Editing a minibinder against a syntaxin N-terminal domain-containing protein

The target was a syntaxin N-terminal domain-containing protein from the NPAAA clade.

Target sequence: MGALHAEEQFLHGRRKLRQAGKQIRNVIQSAYKIERRAGGLKDILGELPKREASIFRSQVSKLASEAKKEKRSLSKEISKISNYGISV

Starting binder sequence: MDDDEHLDKMLRKLKKKDARLMLPEEFIDTLEEFFREYKKKTKDLKELEEDDEDDDDDDDEELEEELEKLSKEFLKKAKKIAKKIKKKLSEVD

A model of the two together, with the target as the first chain:
């Protein structure tokens, strides 16, 4: 009874770690997609007249920067999970 | 501290970050649609000018008015959307 409970806690923790890793990777892919699409929007802005383009240029750049920042933050989190799963 | 509590907190933080990223994606979707529509309508108006056998000044003025009206509509909607997204992003931090 005690041994089975301890094993259940261990397996539950491993499952949660794997779930967290999957979620982090999914969010990183979402952020990468946003960064890439914001880059494509910058290209489209170059094809528009300056007046229309100027309204959006800073917002598109901010979206790309925020997505890149989120990728960096999430990469640090996945590194922590890897170390956590390697603990003694 | 309980390792399970740390993982639960991390998962909640990740869900919040994921929700934050959906707002920029929706904004990008809207901008792409606006830009594509504006570019297509402008191109269609230019093609009508090129295909027009008569260089009539009245027709040119009507096309310029339609382009200006279209530009004003896009600018107005674009400013509203940009303001809404900026506000939402600052709230989520």
């Amino acid at each position: 009874m005690g041994a089975l409970h301890a094993e259940e806690q261990f397996l539950h923790g491993r499952r949660k770690l794997r779930q967290a890793g999957k979620q982090i990777r999914n969010v990183i892919q979402s952020a990468y997609k946003i960064e890439r699409r914001a880059g494509g929007l910058k290209d489209i802005l170059g094809e528009l007249p300056k007046r229309e383009a100027s309204i959006f240029r800073s917002q598109v750049s901010k979206l790309a920067s925020e997505a890149k920042k989120e990728k960096r933050s999430l990469s640090k989190e996945i590194s922590k999970i890897s170390n956590y799963g390697i603990s003694v | 501290m309980d390792d399970d509590e740390h993982l639960d907190k991390m998962l909640r933080k990740l869900k919040k970050k994921d929700a934050r990223l959906m707002l920029p994606e929706e904004f990008i979707d809207t901008l792409e649609e606006f830009f594509r529509e504006y570019k297509k309508k402008t191109k269609d108006l230019k093609e009508l000018e090129e295909d027009d056998e008569d260089d009539d000044d009245d027709d040119d003025e009507e096309l310029e008015e339609e382009l200006e009206k279209l530009s004003k509509e896009f600018l107005k909607k674009a400013k509203k959307i940009a303001k809404k997204i900026k506000k939402k992003l600052s709230e989520v931090d």

All structures and outcomes described here were computed predictions, and none was checked by experiment.

The first design made the edit Glu25Leu in the binder's first helix, where the glutamate formed salt bridges with the target's Lys33 and Arg37 and lay against its Ile34. The variant was predicted to bind about as well as its parent, the best design so far, and was not kept. Leucine lost the salt bridges but rested against target Lys33 and Ile34, so nonpolar contact may have made up for charge pairing.

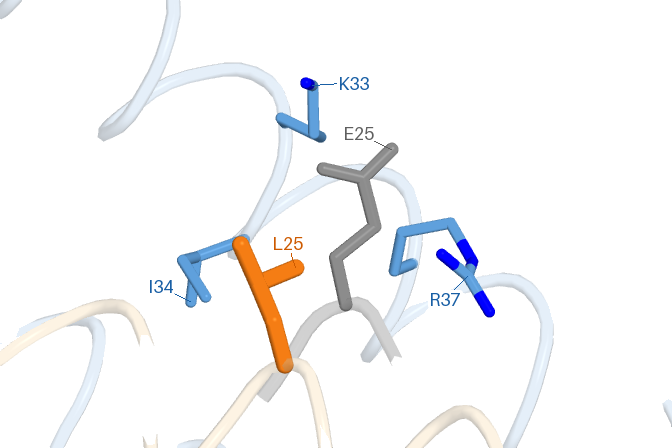
Glu25Leu is shown with the old side chain in gray, the new one in orange, and target Lys33, Ile34 and Arg37 in blue. In every panel, a dashed line is a polar contact in that particular model; the text goes by what most predictions agree on, which may be fewer bonds.

Phe27Leu+Ala78Asp changed both helices. Phe27 touched target Gln59 and Leu63, while Ala78, in the second helix, touched target Phe56. Compared with the parent, this binder showed a loss of predicted affinity and was dropped. It could not be placed reliably on the target, so no contacts explained the loss, although a charge beside a phenyl ring could be costly.

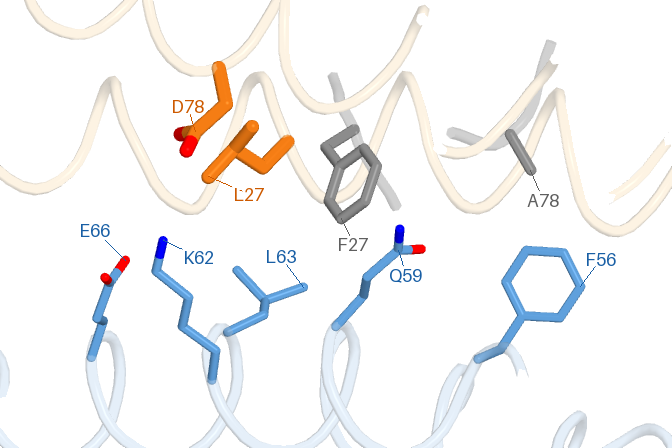
Phe27Leu+Ala78Asp is shown with target Phe56, Gln59 and Leu63.

Asp3Gln+Pro24Phe replaced an aspartate that grazed target Tyr84 and a first-helix proline lying against target Ile34 and Leu63. Introducing the pair raised predicted binding greatly, and this design became the parent. Gln3 remained peripheral, whereas Phe24 kept the proline's partners and reached target Glu66. A larger nonpolar surface and a backbone better suited to a helix were plausible reasons, though neither edit was tested alone.

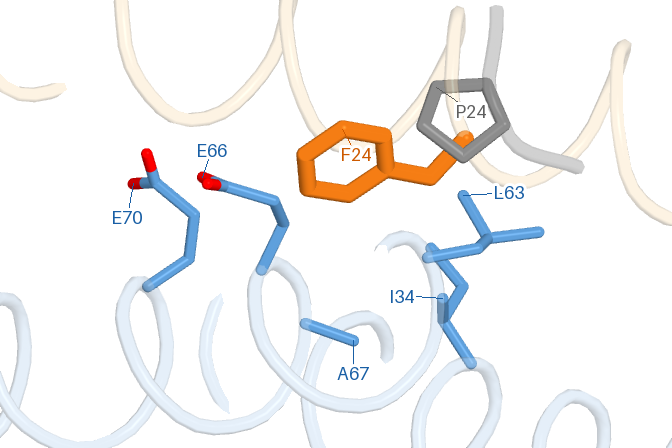
Pro24Phe is shown with target Ile34, Leu63 and Glu66.

Leu21Val+Leu31Phe altered two first-helix leucines, Leu21 beside target Ala31, Ile34 and Glu70, and Leu31 beside target Leu41 and Phe56. The variant was predicted to be far less able to bind and was discarded. Val21 met target Val27 and Ser30 instead, and Phe31 exchanged target Phe56 for Gln59 and Val60. Valine may have been too short, or the ring too bulky, to preserve the fit.

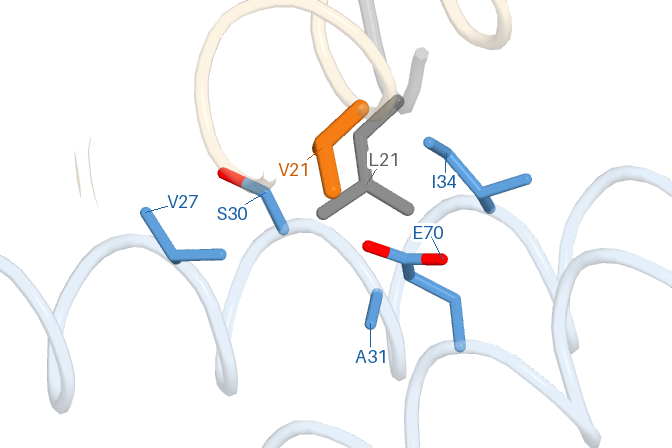
Leu21Val is shown with target Val27, Ser30, Ala31 and Ile34.

Glu32Trp+Phe34Leu removed a glutamate paired with target Arg37 and a ring resting on target Phe56. Relative to the parent, computed affinity fell sharply, and the edits were dropped. The modelled placement was too uncertain to reveal new contacts. Giving up either the salt bridge or the aromatic contact could have contributed.

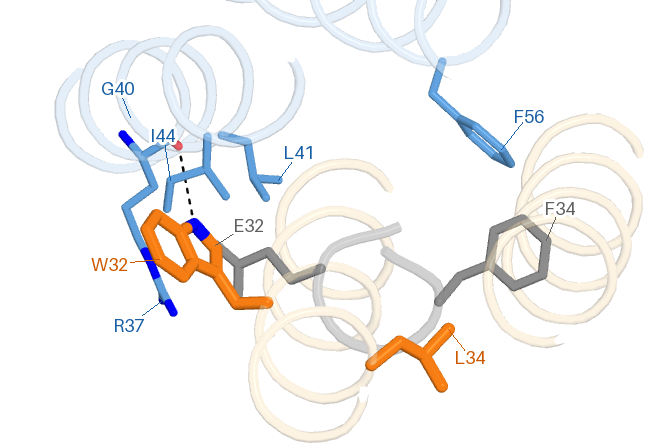
Glu32Trp+Phe34Leu is shown with target Arg37, Leu41 and Phe56.

Asp4Gly+Lys13Arg lay early in the first helix, where Asp4 brushed target His12 and Lys16, and Lys13 sat near the like charge of target Lys80. Introducing these edits left predicted binding about the same, and the parent stayed. Arg13 formed a salt bridge with target Glu77 but remained near Lys80, so attraction and repulsion may have roughly balanced. Gly4 made only slight contact with target Lys16.

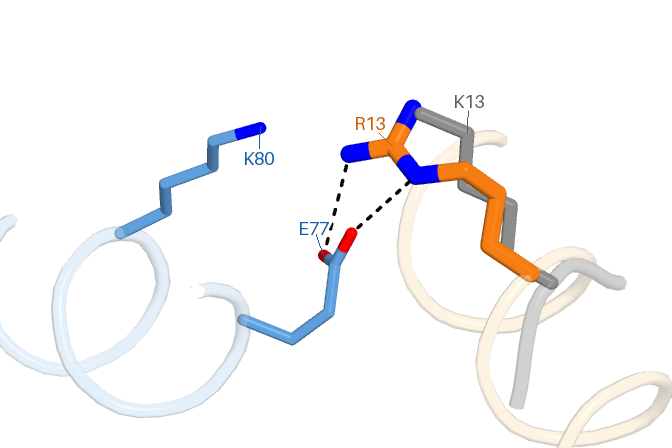
Lys13Arg is shown with target Glu77 and Lys80.

Leu11Gln replaced a first-helix leucine that leaned on target Ala20. The variant was predicted to bind better and became the parent. Gln11 only skimmed target Gln23, while binder Lys17 gained contact with target Glu70 and binder Asp8 lost its salt bridge to target Lys16. A polar side chain may have suited this spot, but the contacts did not clearly explain the gain.

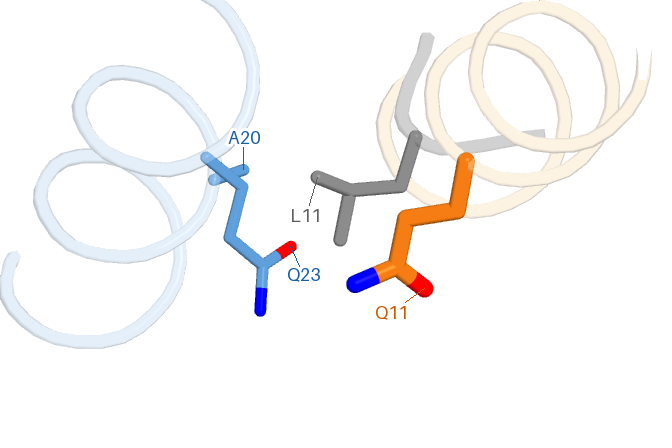
Leu11Gln is shown with target Ala20 and Gln23.

Leu7Ile+Glu25Leu+Phe35Ile+Arg36Lys spanned the first helix. Leu7 touched target Lys16, Glu25 paired with target Lys33 and Arg37, and Phe35 covered target Leu41, Ile44, Leu45, Leu48 and Phe56. Arg36 had no consistent partner. Compared with the parent, this binder gained predicted affinity, and all four edits were carried forward.

Ile7 added target Leu17, Leu25 lay against target Lys33 and Ile34, and Ile35 retained target Ile44, Leu45 and Leu48, while Lys36 stayed free. Binder Asp4 gained a hydrogen bond to target His12, and binder Asp8 recovered its salt bridge. Since Glu25Leu alone had been neutral, the gain probably required at least one of the other edits.

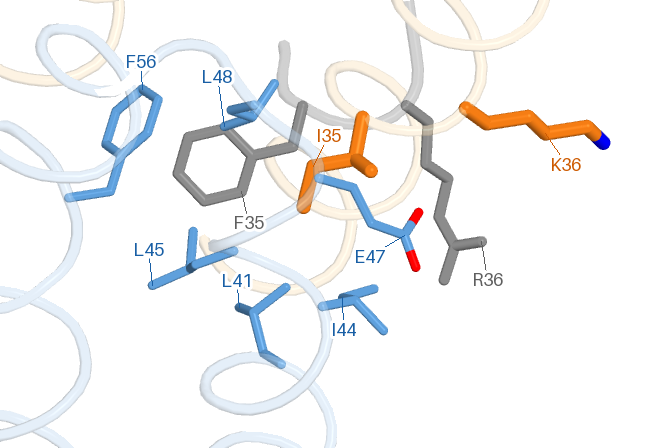
Phe35Ile+Arg36Lys is shown with target Ile44, Leu45, Leu48 and Phe56.

Met10Arg+Leu21Ile replaced a methionine loosely touching target Ala20, Ile24 and Glu77, and the leucine seated on target Ala31 and Ile34. Introducing them lowered predicted binding greatly, so neither was kept. Arg10 paired with target Glu77 but approached the positive Lys80, and Ile21 added target Val27 and Ser30. Charge repulsion, or the branching of isoleucine close to the backbone, may have outweighed the added contacts.

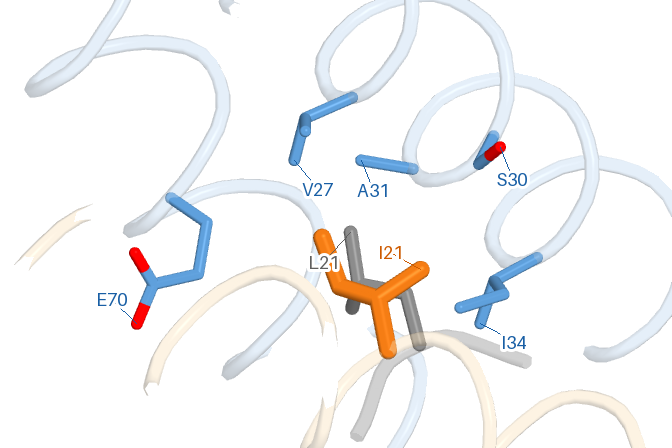
Leu21Ile is shown with target Val27, Ser30, Ala31 and Ile34.

Ile28Val+Glu32Arg changed neighboring turns of the first helix. Ile28 nestled among target Ile34, Arg37, Ala38, Leu41 and Leu63, and Glu32 paired with that same arginine. The variant was predicted to bind far less well and was set aside. Val28 retained only target Arg37, and Arg32 lost the salt bridge, merely brushing target Leu41 and Ile44. An underfilled hydrophobic patch and the charge reversal were both plausible causes.

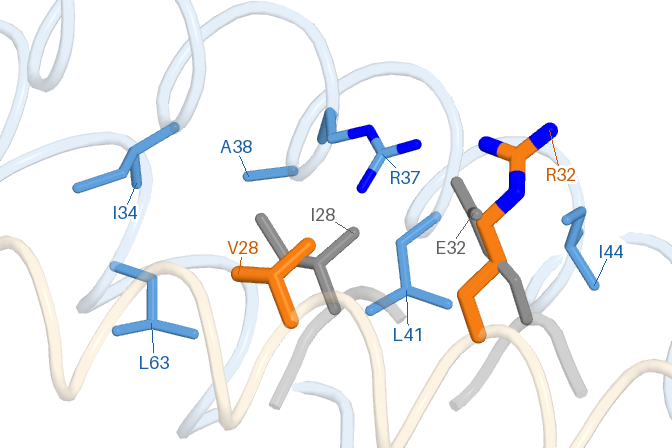
Ile28Val+Glu32Arg is shown with target Ile34, Arg37, Ala38 and Leu41.

Phe27Met+Ile81Glu replaced a ring touching target Phe56, Gln59 and Leu63, and a second-helix isoleucine that also met Phe56. Against the parent, the binder lost predicted affinity and was not retained. Met27 held only target Leu63, and Glu81 found no lasting partner. Both edits withdrew nonpolar surface from target Phe56, which may have accounted for the loss.

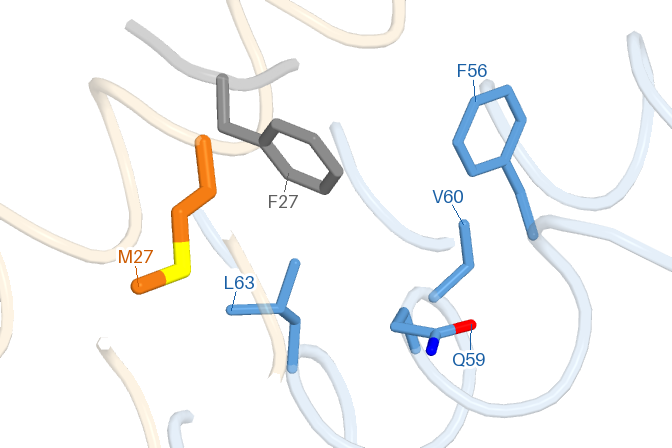
Phe27Met is shown with target Phe56, Gln59 and Leu63.

Next came Arg20His+Leu21Phe+Phe24Tyr+Tyr38Val. Arg20 paired with target Glu66, Leu21 touched target Ala31 and Ile34, Phe24 touched target Ile34, Leu63 and Glu66, and Tyr38 covered target Leu48 and Pro49. Introducing the set reduced predicted binding sharply, and the parent stayed. Phe21 spread over more of the target and Tyr24 hydrogen-bonded to target Glu66, but His20 lost the salt bridge and Val38 lost target Pro49. Those losses, or crowding by the larger side chains, may have dominated.

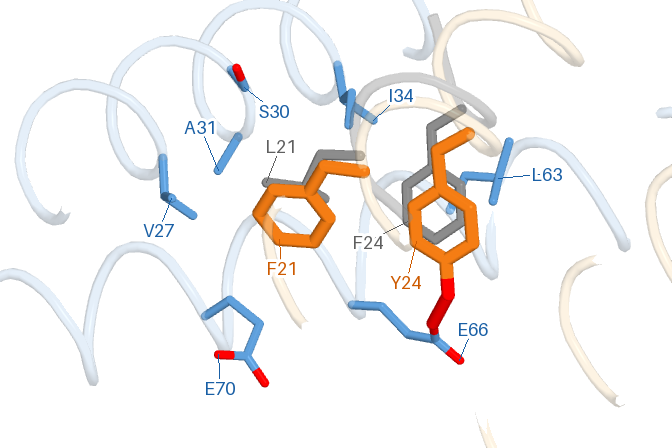
Leu21Phe+Phe24Tyr is shown with target Val27, Ile34, Leu63 and Glu66.

Ile7Tyr+Phe74Arg replaced an isoleucine against target Lys16 and Leu17 and a second-helix ring that grazed target Glu52. The variant was predicted to be less able to bind and was dropped. Tyr7 left target Leu17 for Ala20 and a hydrogen bond to Gln19, while Arg74 stayed marginal. Binder Asp8 lost its salt bridge and binder Gln11 lost target Ala20, suggesting that tyrosine may have displaced its neighbors.

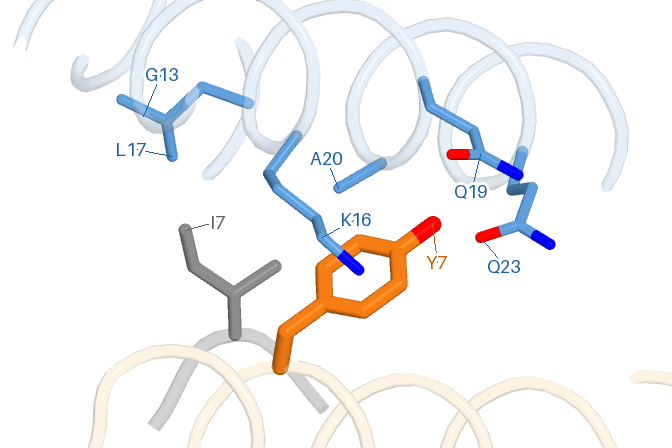
Ile7Tyr is shown with target Lys16, Leu17, Gln19 and Ala20.

Phe24Met+Leu25Ile changed adjacent residues on target Ile34, with Phe24 also touching target Leu63 and Glu66, and Leu25 target Lys33. Compared with the parent, predicted affinity was essentially unchanged, and the edits were not adopted. Met24 kept the ring's partners, and Ile25 kept target Ile34. Position 24 therefore seemed to need nonpolar bulk more than aromaticity.

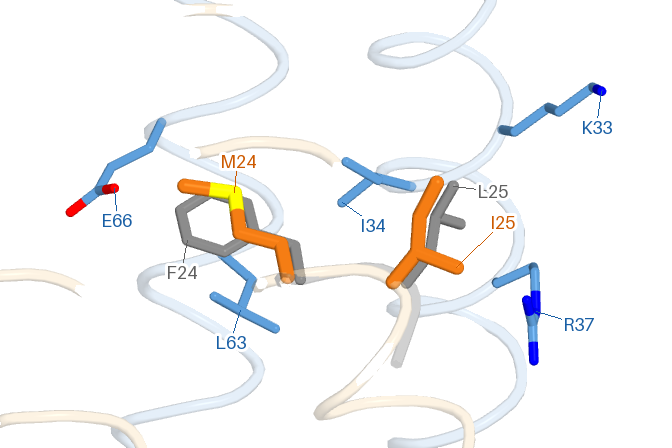
Phe24Met+Leu25Ile is shown with target Lys33, Ile34, Leu63 and Glu66.

Ala78Pro altered the second helix where alanine sat against target Glu52 and Phe56. Introducing this single edit lowered predicted binding greatly, and it was rejected. Pro78 still touched target Phe56, but binder Phe27 lost that contact and binder Phe34 lost target Leu48. Proline lacks the amide hydrogen used in helical hydrogen bonds, so it probably distorted the helix and shifted the surrounding side chains.

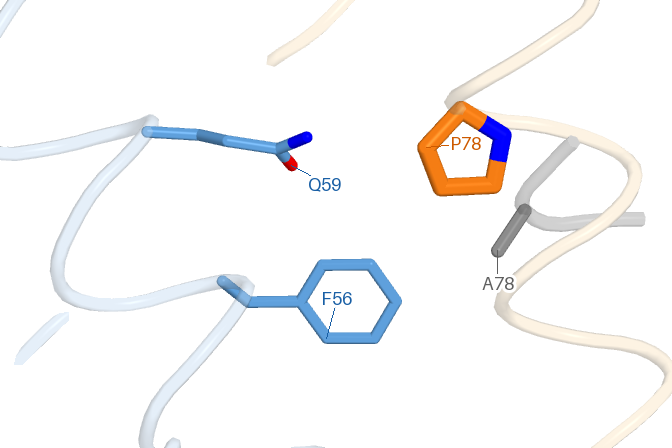
Ala78Pro is shown with target Phe56 and Gln59, with the old binder superimposed on the new pose.

Ile7Ala+Met10Tyr+Leu14Met+Leu25Phe changed four nonpolar residues of the first helix. Ile7 met target Lys16 and Leu17, Met10 brushed target Ala20, Ile24 and Glu77, Leu14 met target Ile24, and Leu25 met target Lys33 and Ile34. The variant was predicted to bind less well and was not kept.

Ala7 retained its partners, and the other new side chains all reached more of the target, with Tyr10 hydrogen-bonding to target Glu77. However, binder Asp4, Asp18 and Leu21 lost target His12, Val27 and Ala31, respectively. The added bulk may have unsettled the fit nearby.

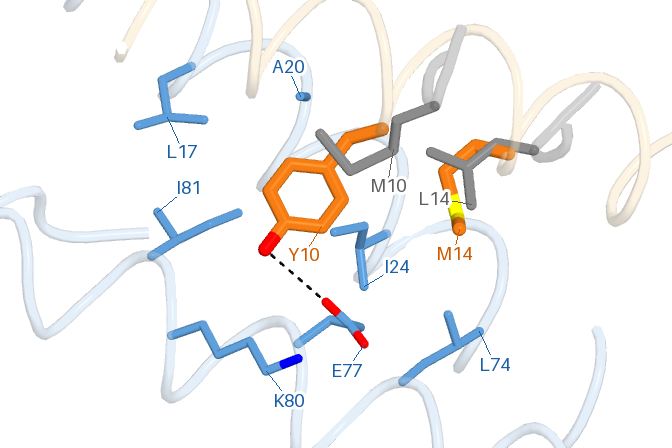
Met10Tyr+Leu14Met is shown with target Ala20, Ile24, Leu74 and Glu77.

Asp18Gln+Leu31Met replaced an aspartate beside target Val27 and the leucine on target Leu41 and Phe56. Relative to the parent, the binder gained predicted affinity and became the new parent. Both positions kept their partners, while Gln18 added a hydrogen bond to target Ser30 and Met31 reached target Val60. Binder Ala82 and Ile85 also settled against target Gln59. Longer, flexible side chains may have supplied reach without the rigid bulk of a ring, though their separate contributions were unknown.

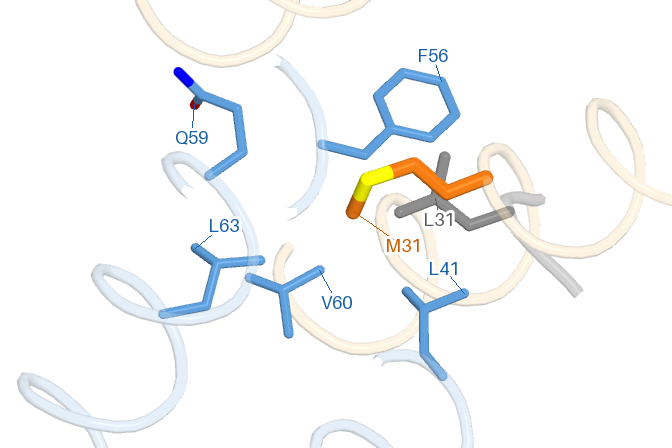
Leu31Met is shown with target Leu41, Phe56 and Val60.

Arg20His+Leu25Gly+Phe27Leu+Ser71Ala involved both helices. Arg20 paired with target Glu66, Leu25 touched target Lys33 and Ile34, Phe27 touched target Leu63, and Ser71 skimmed target Pro49 and Glu52. Introducing these edits cut predicted binding sharply, and they were discarded. His20 had no stable partner and Gly25 scarcely reached the target, while Leu27 kept target Leu63 and Ala71 remained peripheral. The lost salt bridge, reduced packing and glycine's tendency to loosen a helix could all have contributed.

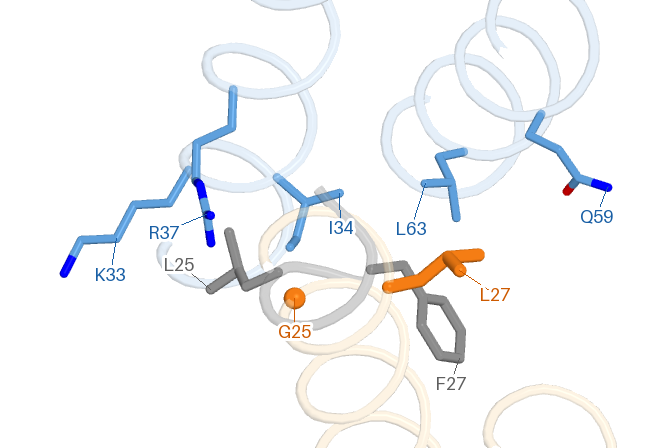
Leu25Gly+Phe27Leu is shown with target Lys33, Ile34, Arg37 and Leu63.

The best design overall carried Asp3Gln+Leu7Ile+Leu11Gln+Asp18Gln+Pro24Phe+Glu25Leu+Leu31Met+Phe35Ile+Arg36Lys. It was predicted to bind far better than the starting binder, and its interface was modelled with confidence.

Final binder sequence: MDQDEHIDKMQRKLKKKQARLMLFLEFIDTMEEFIKEYKKKTKDLKELEEDDEDDDDDDDEELEEELEKLSKEFLKKAKKIAKKIKKKLSEVD

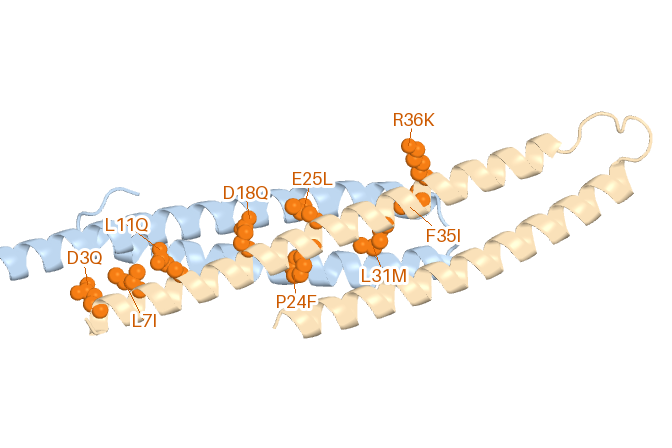
The final complex is shown with the target in pale blue, the binder in pale orange, and side chains that differ from the start as orange spheres.

The predictions favored a nonpolar face along the binder's first helix. Leu21, Phe24, Leu25, Phe27 and Ile28 covered the region around target Ile34, Leu41 and Leu63, with methionine at 24 and isoleucine at 25 tolerated together. Binder Met31, Phe34, Ile35 and Tyr38 extended this face toward target Leu48 and Phe56, supported from the second helix by a small Ala78 and a nonpolar Ile81. Around this core, the favored designs paired binder Asp8 with target Lys16, binder Lys17 and Arg20 with target Glu70 and Glu66, and binder Asp29 and Glu32 with target Arg37. Glutamines at 11 and 18 supplied hydrogen bonds to target Gln23 and Ser30.

The predictions most directly disfavored proline at binder position 78. On the weaker evidence of combined edits, they also argued against replacing Leu21 or Phe27, shortening Ile28, placing rings at 7 or 31, giving up the charges at 20 and 32, and setting acidic side chains beside target Phe56.